Engineer: The target is a eukaryotic ACB domain-containing protein.

Target sequence: MAQNFELAAEEVKSFVDKLNDQTKLQIYGLYKQATVGDVNIGKPGILDQKGRAKWDAWNANKGKSTEQAKTEYVQVVKANAPADIAKNL

Starting minibinder sequence: MSLKDKIRLLTYEEQVAIYFILVDRRDKLEDMIFMPNSGRIKKILKEEFNTVMYIIKKFGEVIQEQ

Computed backbone of the complex, before any changes:
């Protein structure tokens, strides 16, 4: 799973821009949980709506272990990837 | 004089404009940090990210006082 996590993180860059915002945020939140752990900053102020959305997506994963977050990250990236990328995840 | 005191010397419009410039820089830095790059480059980027985050926080606090 750790090998697949790094591969998924590299491969997602090629297609992430084509995904809807909710899926992008889900991928972001799992990535942050996997690489940093639980949310460690306060929620951004109301003027920073993009920052608030990213914070919410990260905070939704609070309590997940690194291994669980990496596994879910790969699953979400694979489910949304083009077939040629998905087959390698 | 504190950073917030200096920010209060700006007009509201200046405070908001700079706030969103900093937010844009923060987002760009986060994207660059997640790209494959050397540990040295990544450290430099993380240091700037932390500084930008601190400044954003102080601008946001001053703006919210109004």

Analyst: Every structure and binding outcome here is a computed prediction, and none is measured.

Engineer: What does V23H do, in the binder's second helix?

Analyst: It scores below the starting design, which remains the running best. A small hydrophobic side chain becomes a polar ring, but neither design docks reliably, so contacts cannot explain the drop.

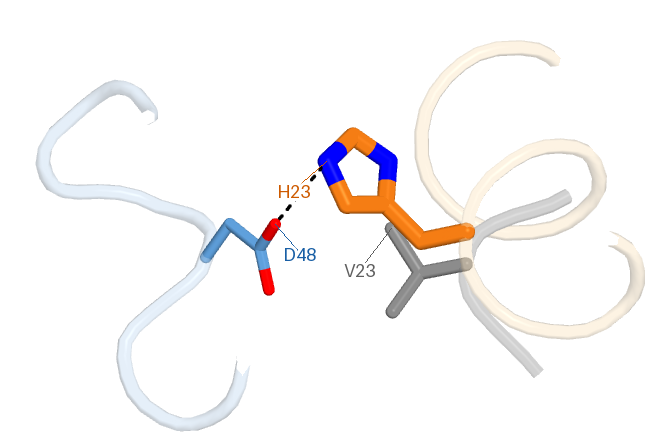
V23H is shown with target D48, with the old side chain gray, the new one orange and target residues blue. Each close-up shows one of several predicted models, with close polar atoms joined by dashes; a bond that most other predictions lack is treated as absent in the text.

Engineer: What about Y19R with R26K, on the same helix?

Analyst: The pair is expected to reduce affinity and is dropped. One edit replaces an aromatic ring with a positive charge, and the other exchanges two basic side chains. The binder's placement is still uncertain, and neither edit can be singled out.

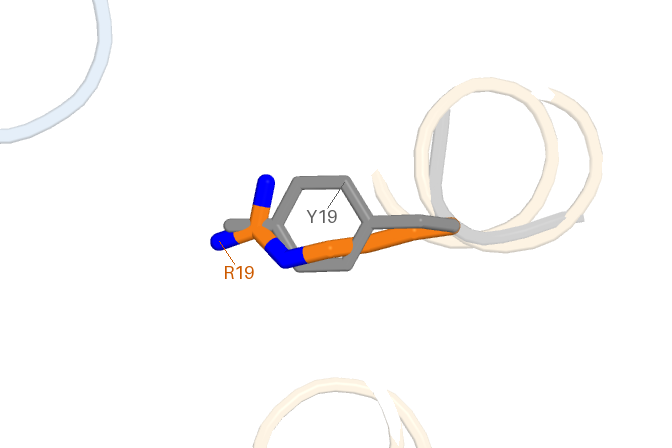
Y19R is shown with the old binder laid onto the new pose and no target residue close enough to draw.

Engineer: And V23L?

Analyst: Leucine is predicted to boost binding, and this variant becomes the running best. The binder now takes a defined position, with its L23 resting against target D48. Leucine reaches one carbon farther than valine, which may let it meet a surface that valine fits less well.

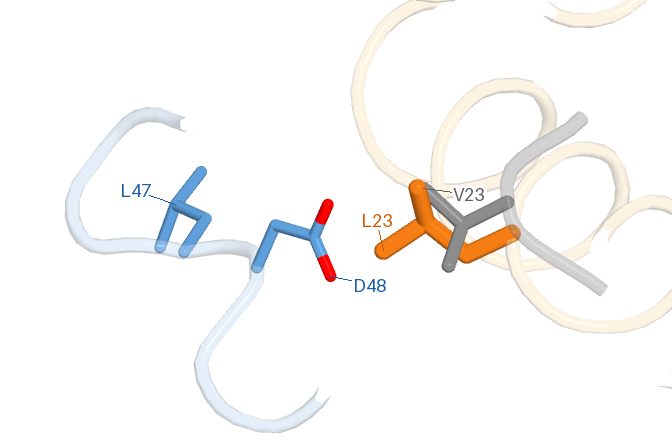
V23L is shown with target L47 and D48.

Engineer: How do F20W and L23Y fare together?

Analyst: They score far below the running best. Beforehand, binder F20 lies against target L47 and binder L23 against target D48; afterward, there is no dependable pose. Two larger side chains a helical turn apart may crowd this target loop, though their separate effects are unknown.

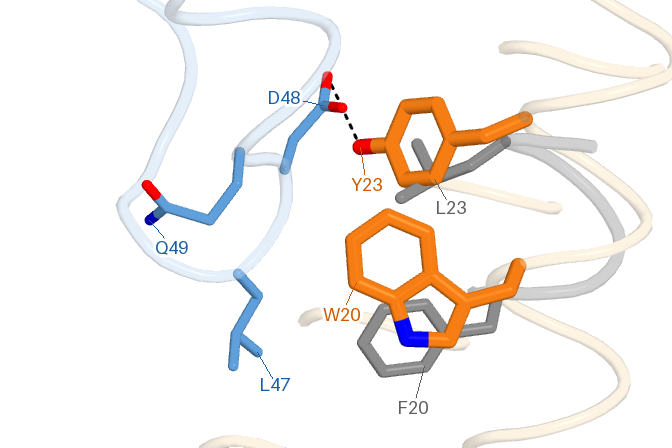
L23Y and F20W are shown with target L47, D48 and Q49.

Engineer: What happens with G60N and Q64E, in the binder's third helix?

Analyst: They are expected to enhance affinity, and both carry forward. Neither old residue keeps steady contact with the target. Now binder N60 grazes target G45, and binder E64 brushes target G45 and I46. This may extend the interface along the loop, but the contacts are too light to explain much, and the credit belongs to the pair.

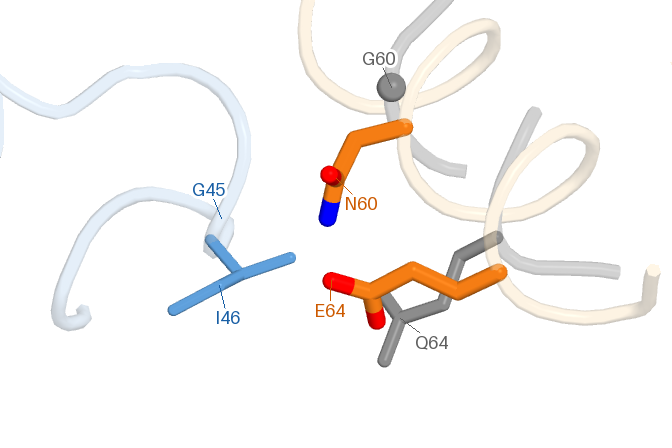
Q64E and G60N are shown with target G45 and I46.

Engineer: Back on the second helix, what about Y19I with F20Y?

Analyst: That variant is predicted to diminish binding sharply. Binder Y19 sits against target L47, which isoleucine only skims. Binder position 20 goes the other way, from a glancing contact to packing against the same leucine. Farther off, binder E30 loses its hydrogen bond and packing with target Y28, so the pair may shift how the whole helix sits.

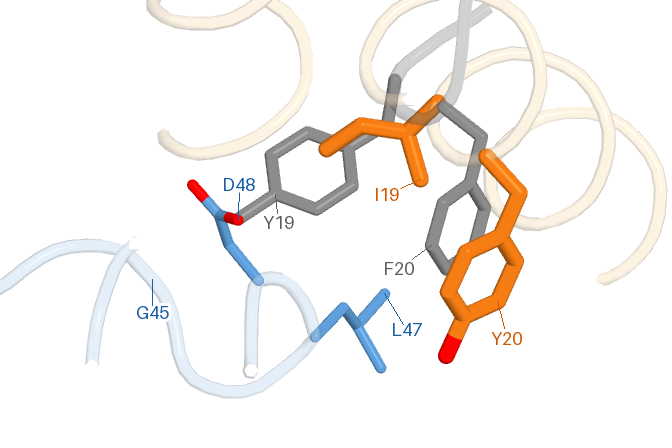
Y19I and F20Y are shown with target G45, L47 and D48.

Engineer: What does L23F do by itself?

Analyst: It scores below the running best, so leucine stays. The ring keeps the contact with target D48 and also reaches target L47. That added contact doesn't account for the decline; perhaps a rigid, bulky ring fits this spot less comfortably than leucine.

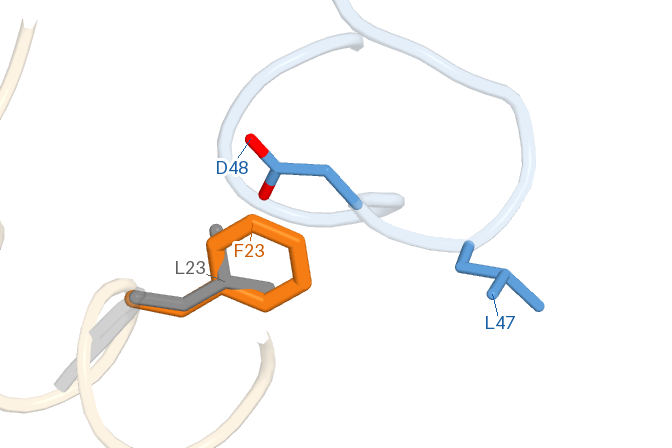
L23F is shown with target L47 and D48.

Engineer: And F20K together with L23V?

Analyst: Reduced affinity is expected. Binder K20 loses phenylalanine's faint contact with target L47, while binder V23 still meets target D48. Binder V16 and Y19 gain packing against target L47 and D48, respectively. However, binder D27 loses its salt bridge to target K50, and binder F34 comes away from target Y31. The gains at one end of the helix seem not to repay the losses farther along.

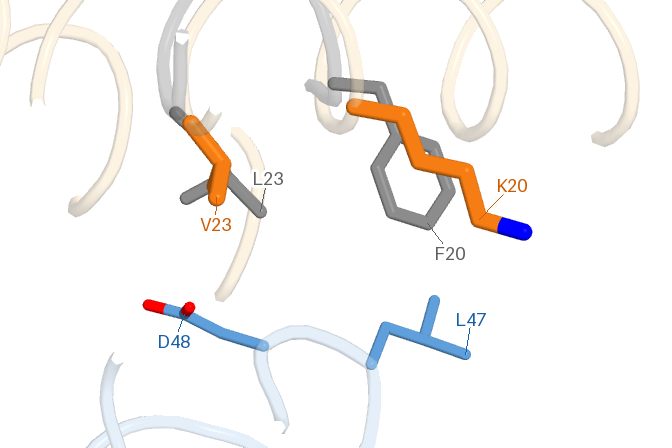
L23V and F20K are shown with target L47 and D48.

Engineer: What about L10F, in a binder loop?

Analyst: It scores about level with the running best and is not adopted. Neither leucine nor phenylalanine stays in contact with the target, which is consistent with the lack of effect.

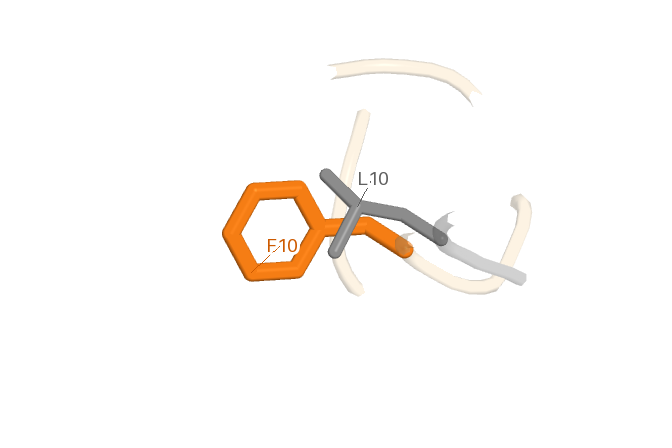
L10F is shown with no target residue close enough to draw.

Engineer: How does L23I compare?

Analyst: It is predicted to diminish binding. Isoleucine still lies against target D48, and binder F20 even gains packing with target L47, so the contacts offer no clear cause. Isoleucine matches leucine in size but branches nearer the backbone, as valine does, which may suit the helix or the local fit less well.

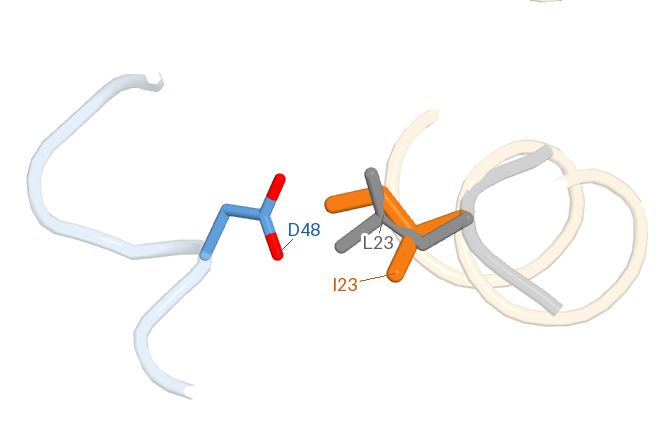
L23I is shown with target D48.

Engineer: Suppose L10F comes with F34L and I44T?

Analyst: That combination scores above the running best, and all three edits are kept. At binder position 34, in the second helix, leucine takes over phenylalanine's hydrophobic contact with target Y31. Binder positions 10 and 44, the latter in the third helix, have no lasting target contact before or after. Since L10F alone is neutral, the other edits are likelier contributors, but neither is isolated.

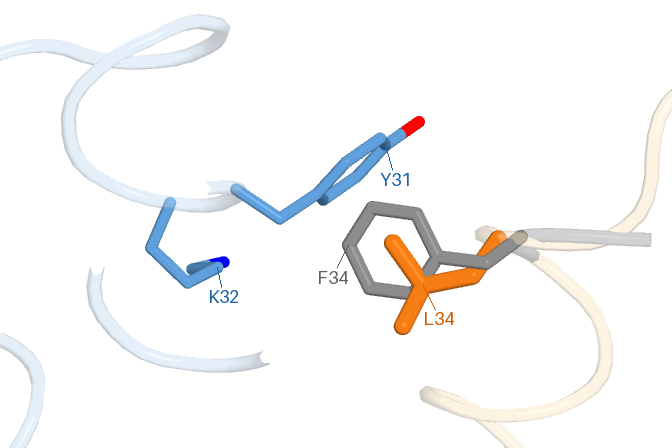
F34L is shown with target Y31 and K32.

Engineer: What does M53W do in the third helix?

Analyst: Predicted binding is essentially unchanged, so methionine stays. Binder M53 only brushes target I41, whereas the broad tryptophan ring presses against target I41 and P44. Meanwhile, binder D27 switches its salt bridge from target K50 to K54. Covering more of this patch brings no evident net benefit.

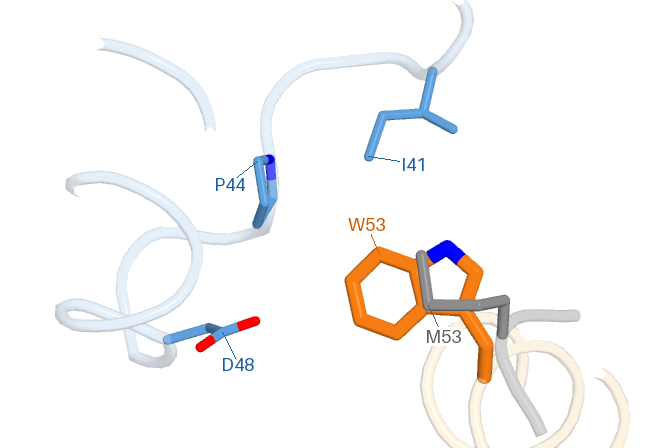
M53W is shown with target I41, P44 and D48.

Engineer: And L23K?

Analyst: It is expected to reduce affinity greatly. Lysine keeps leucine's packing against target D48, adds a salt bridge to it and donates a hydrogen bond to the backbone of target L47. Those contacts look favorable and don't explain the loss. One possibility is that they fail to repay the cost of stripping water from the charged group.

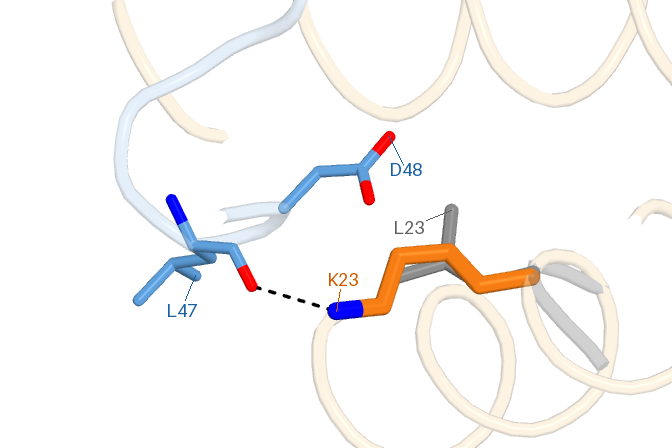
L23K is shown with target L47 and D48.

Engineer: How does Y19L fare alone?

Analyst: This variant scores below the running best. Both side chains lie against target L47. Binder V16 also gains contact with that residue, and binder E64 gains a hydrogen bond to the backbone of target I46, so the decline isn't evident from the contacts. Tyrosine's broad ring may simply cover the target leucine better.

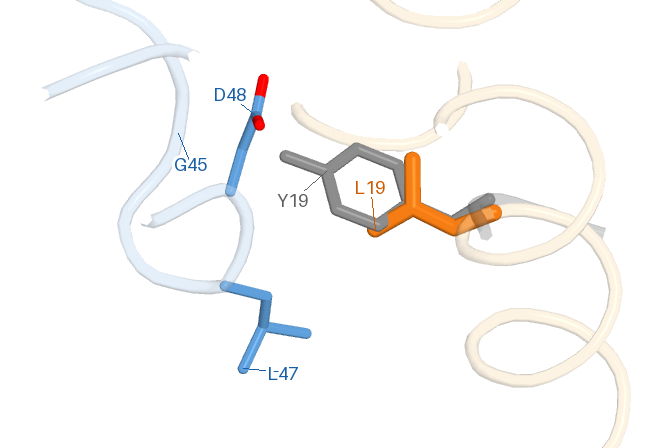
Y19L is shown with target G45, L47 and D48.

Engineer: What about F20L with E30V, both in the second helix?

Analyst: They are predicted to diminish binding severely, and the binder no longer docks convincingly. Binder F20 only grazes target L47, but binder E30 packs against and hydrogen-bonds to target Y28 while forming salt bridges with target K32 and K54. Valine can supply none of those polar interactions. Losing the glutamate is the likelier cause, although the paired edits leave that unproven.

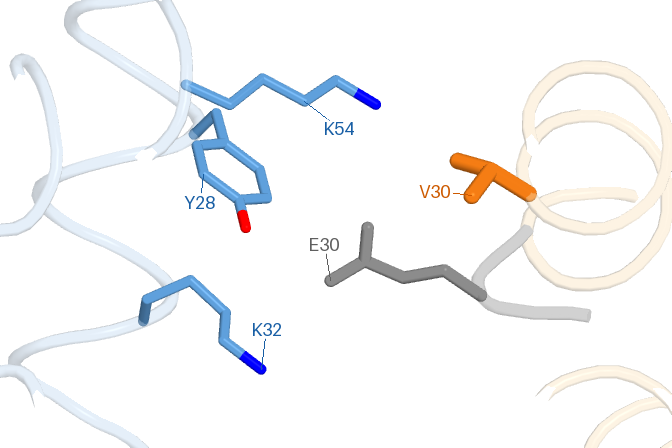
E30V is shown with target Y28, K32 and K54.

Engineer: What is the effect of E64I?

Analyst: It is expected to reduce affinity, so glutamate remains. Binder E64 lightly touches target G45 and I46, while isoleucine holds no steady contact. The longer, charged side chain may suit this edge of the interface better.

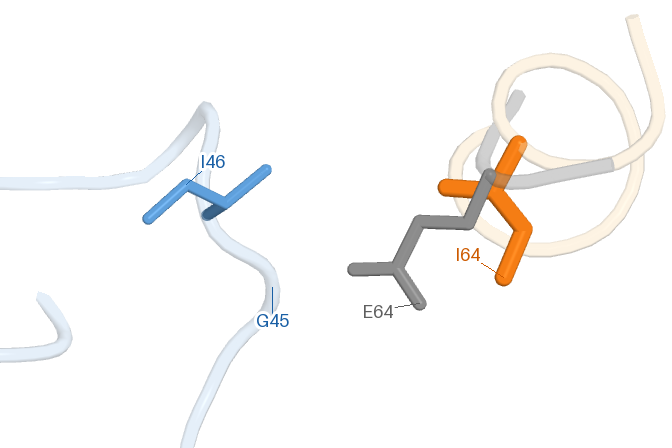
E64I is shown with target G45 and I46.

Engineer: And R26H combined with E64T?

Analyst: The pair scores far below the running best, and its placement on the target becomes uncertain. Before the edits, binder R26 forms a salt bridge with target D48, and binder E64 skims target G45 and I46. Histidine is shorter than arginine and mostly uncharged, so it plausibly cannot hold that bridge, but the threonine may contribute too.

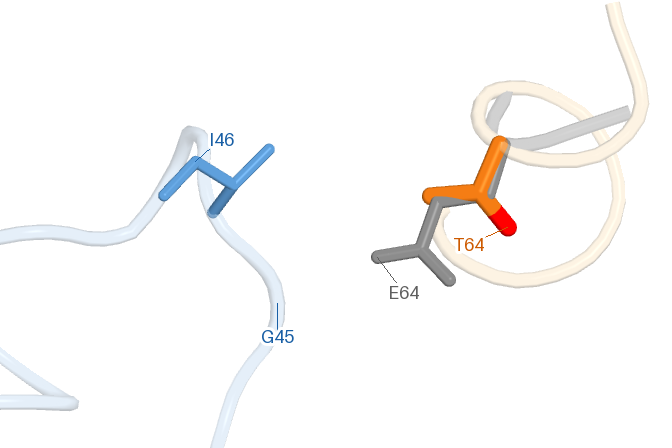
E64T is shown with target G45 and I46, with the variant laid onto the earlier design's pose.

Engineer: What does P36T do, in the loop after the second helix?

Analyst: It is predicted to boost binding and joins the running best. Binder P36 rests against target K13, which threonine hardly reaches, but its neighbors gain contacts. Binder M35 now packs against that lysine and makes a backbone hydrogen bond to it, and binder N37 hydrogen-bonds to it as well. Removing proline's constraint on the backbone may let the loop settle around the lysine.

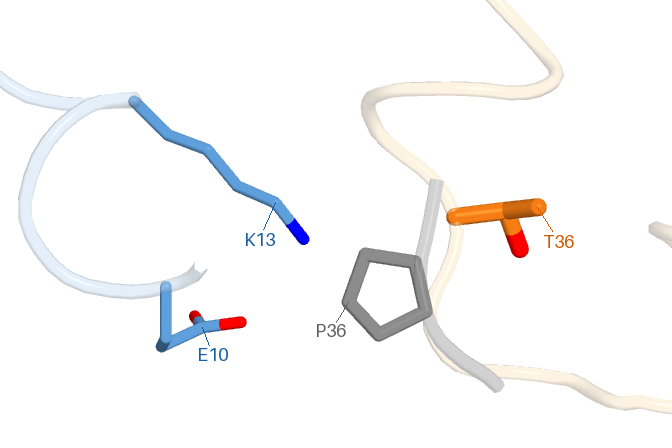
P36T is shown with target E10 and K13.

Engineer: How about L23I with N37K?

Analyst: They are expected to reduce affinity, and neither is kept. Isoleucine preserves the contact with target D48. Binder N37 hydrogen-bonds to target E10 and K13, whereas lysine merely brushes E10. Binder M35 also loses its backbone hydrogen bond to target K13, though binder L34 gains packing there. The lost bonds may matter, but L23I is already unfavorable alone, so the share due to N37K is unclear.

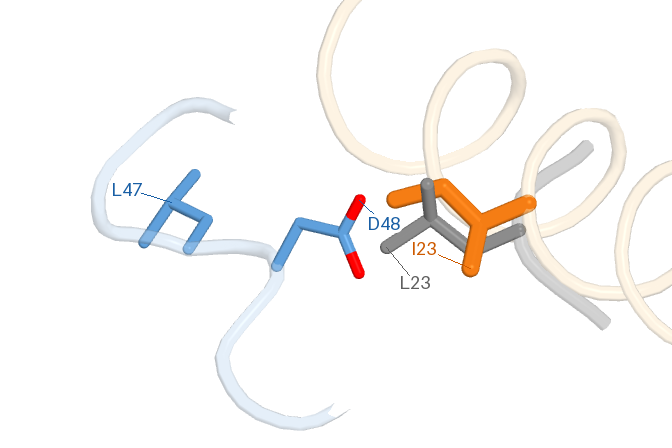
L23I is shown with target L47 and D48.

Engineer: Which design is the best overall?

Analyst: It carries L10F, V23L, F34L, P36T, I44T, G60N and Q64E. It scores far above the start and has a confidently predicted interface.

Final sequence: MSLKDKIRLFTYEEQVAIYFILLDRRDKLEDMILMTNSGRIKKTLKEEFNTVMYIIKKFNEVIEEQ

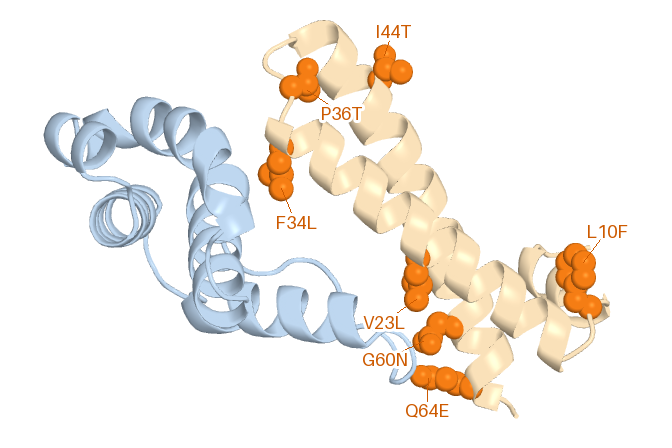
The final complex is shown with the target pale blue, the binder pale orange and side chains that differ from the start as orange spheres.

Engineer: So what does this target want from a binder?

Analyst: The predictions favor an interface carried by the binder's second helix and the loop after it. At one end, they favor an aromatic Y19 against target L47, with leucine at binder position 23 and a long, positive R26 both meeting target D48. In the middle, acidic binder residues face target lysines: D27 lies against target K50, and E30 bridges target K32 and K54 while hydrogen-bonding to target Y28.

At the other end, hydrophobic binder L34 meets target Y31. Threonine is favored over proline at binder position 36, with the neighboring M35 backbone bonding to target K13 and the polar N37 to target E10 and K13. On the binder's third helix, glutamate is preferred to isoleucine at position 64.

The predictions argue against replacing binder L23 with an aromatic, beta-branched or positively charged side chain, or giving up the ring of binder Y19. Variants that replace binder R26 or E30 also fare poorly, though always alongside another edit. Extra contacts alone are a poor guide, since even a new salt bridge can accompany much weaker predicted binding.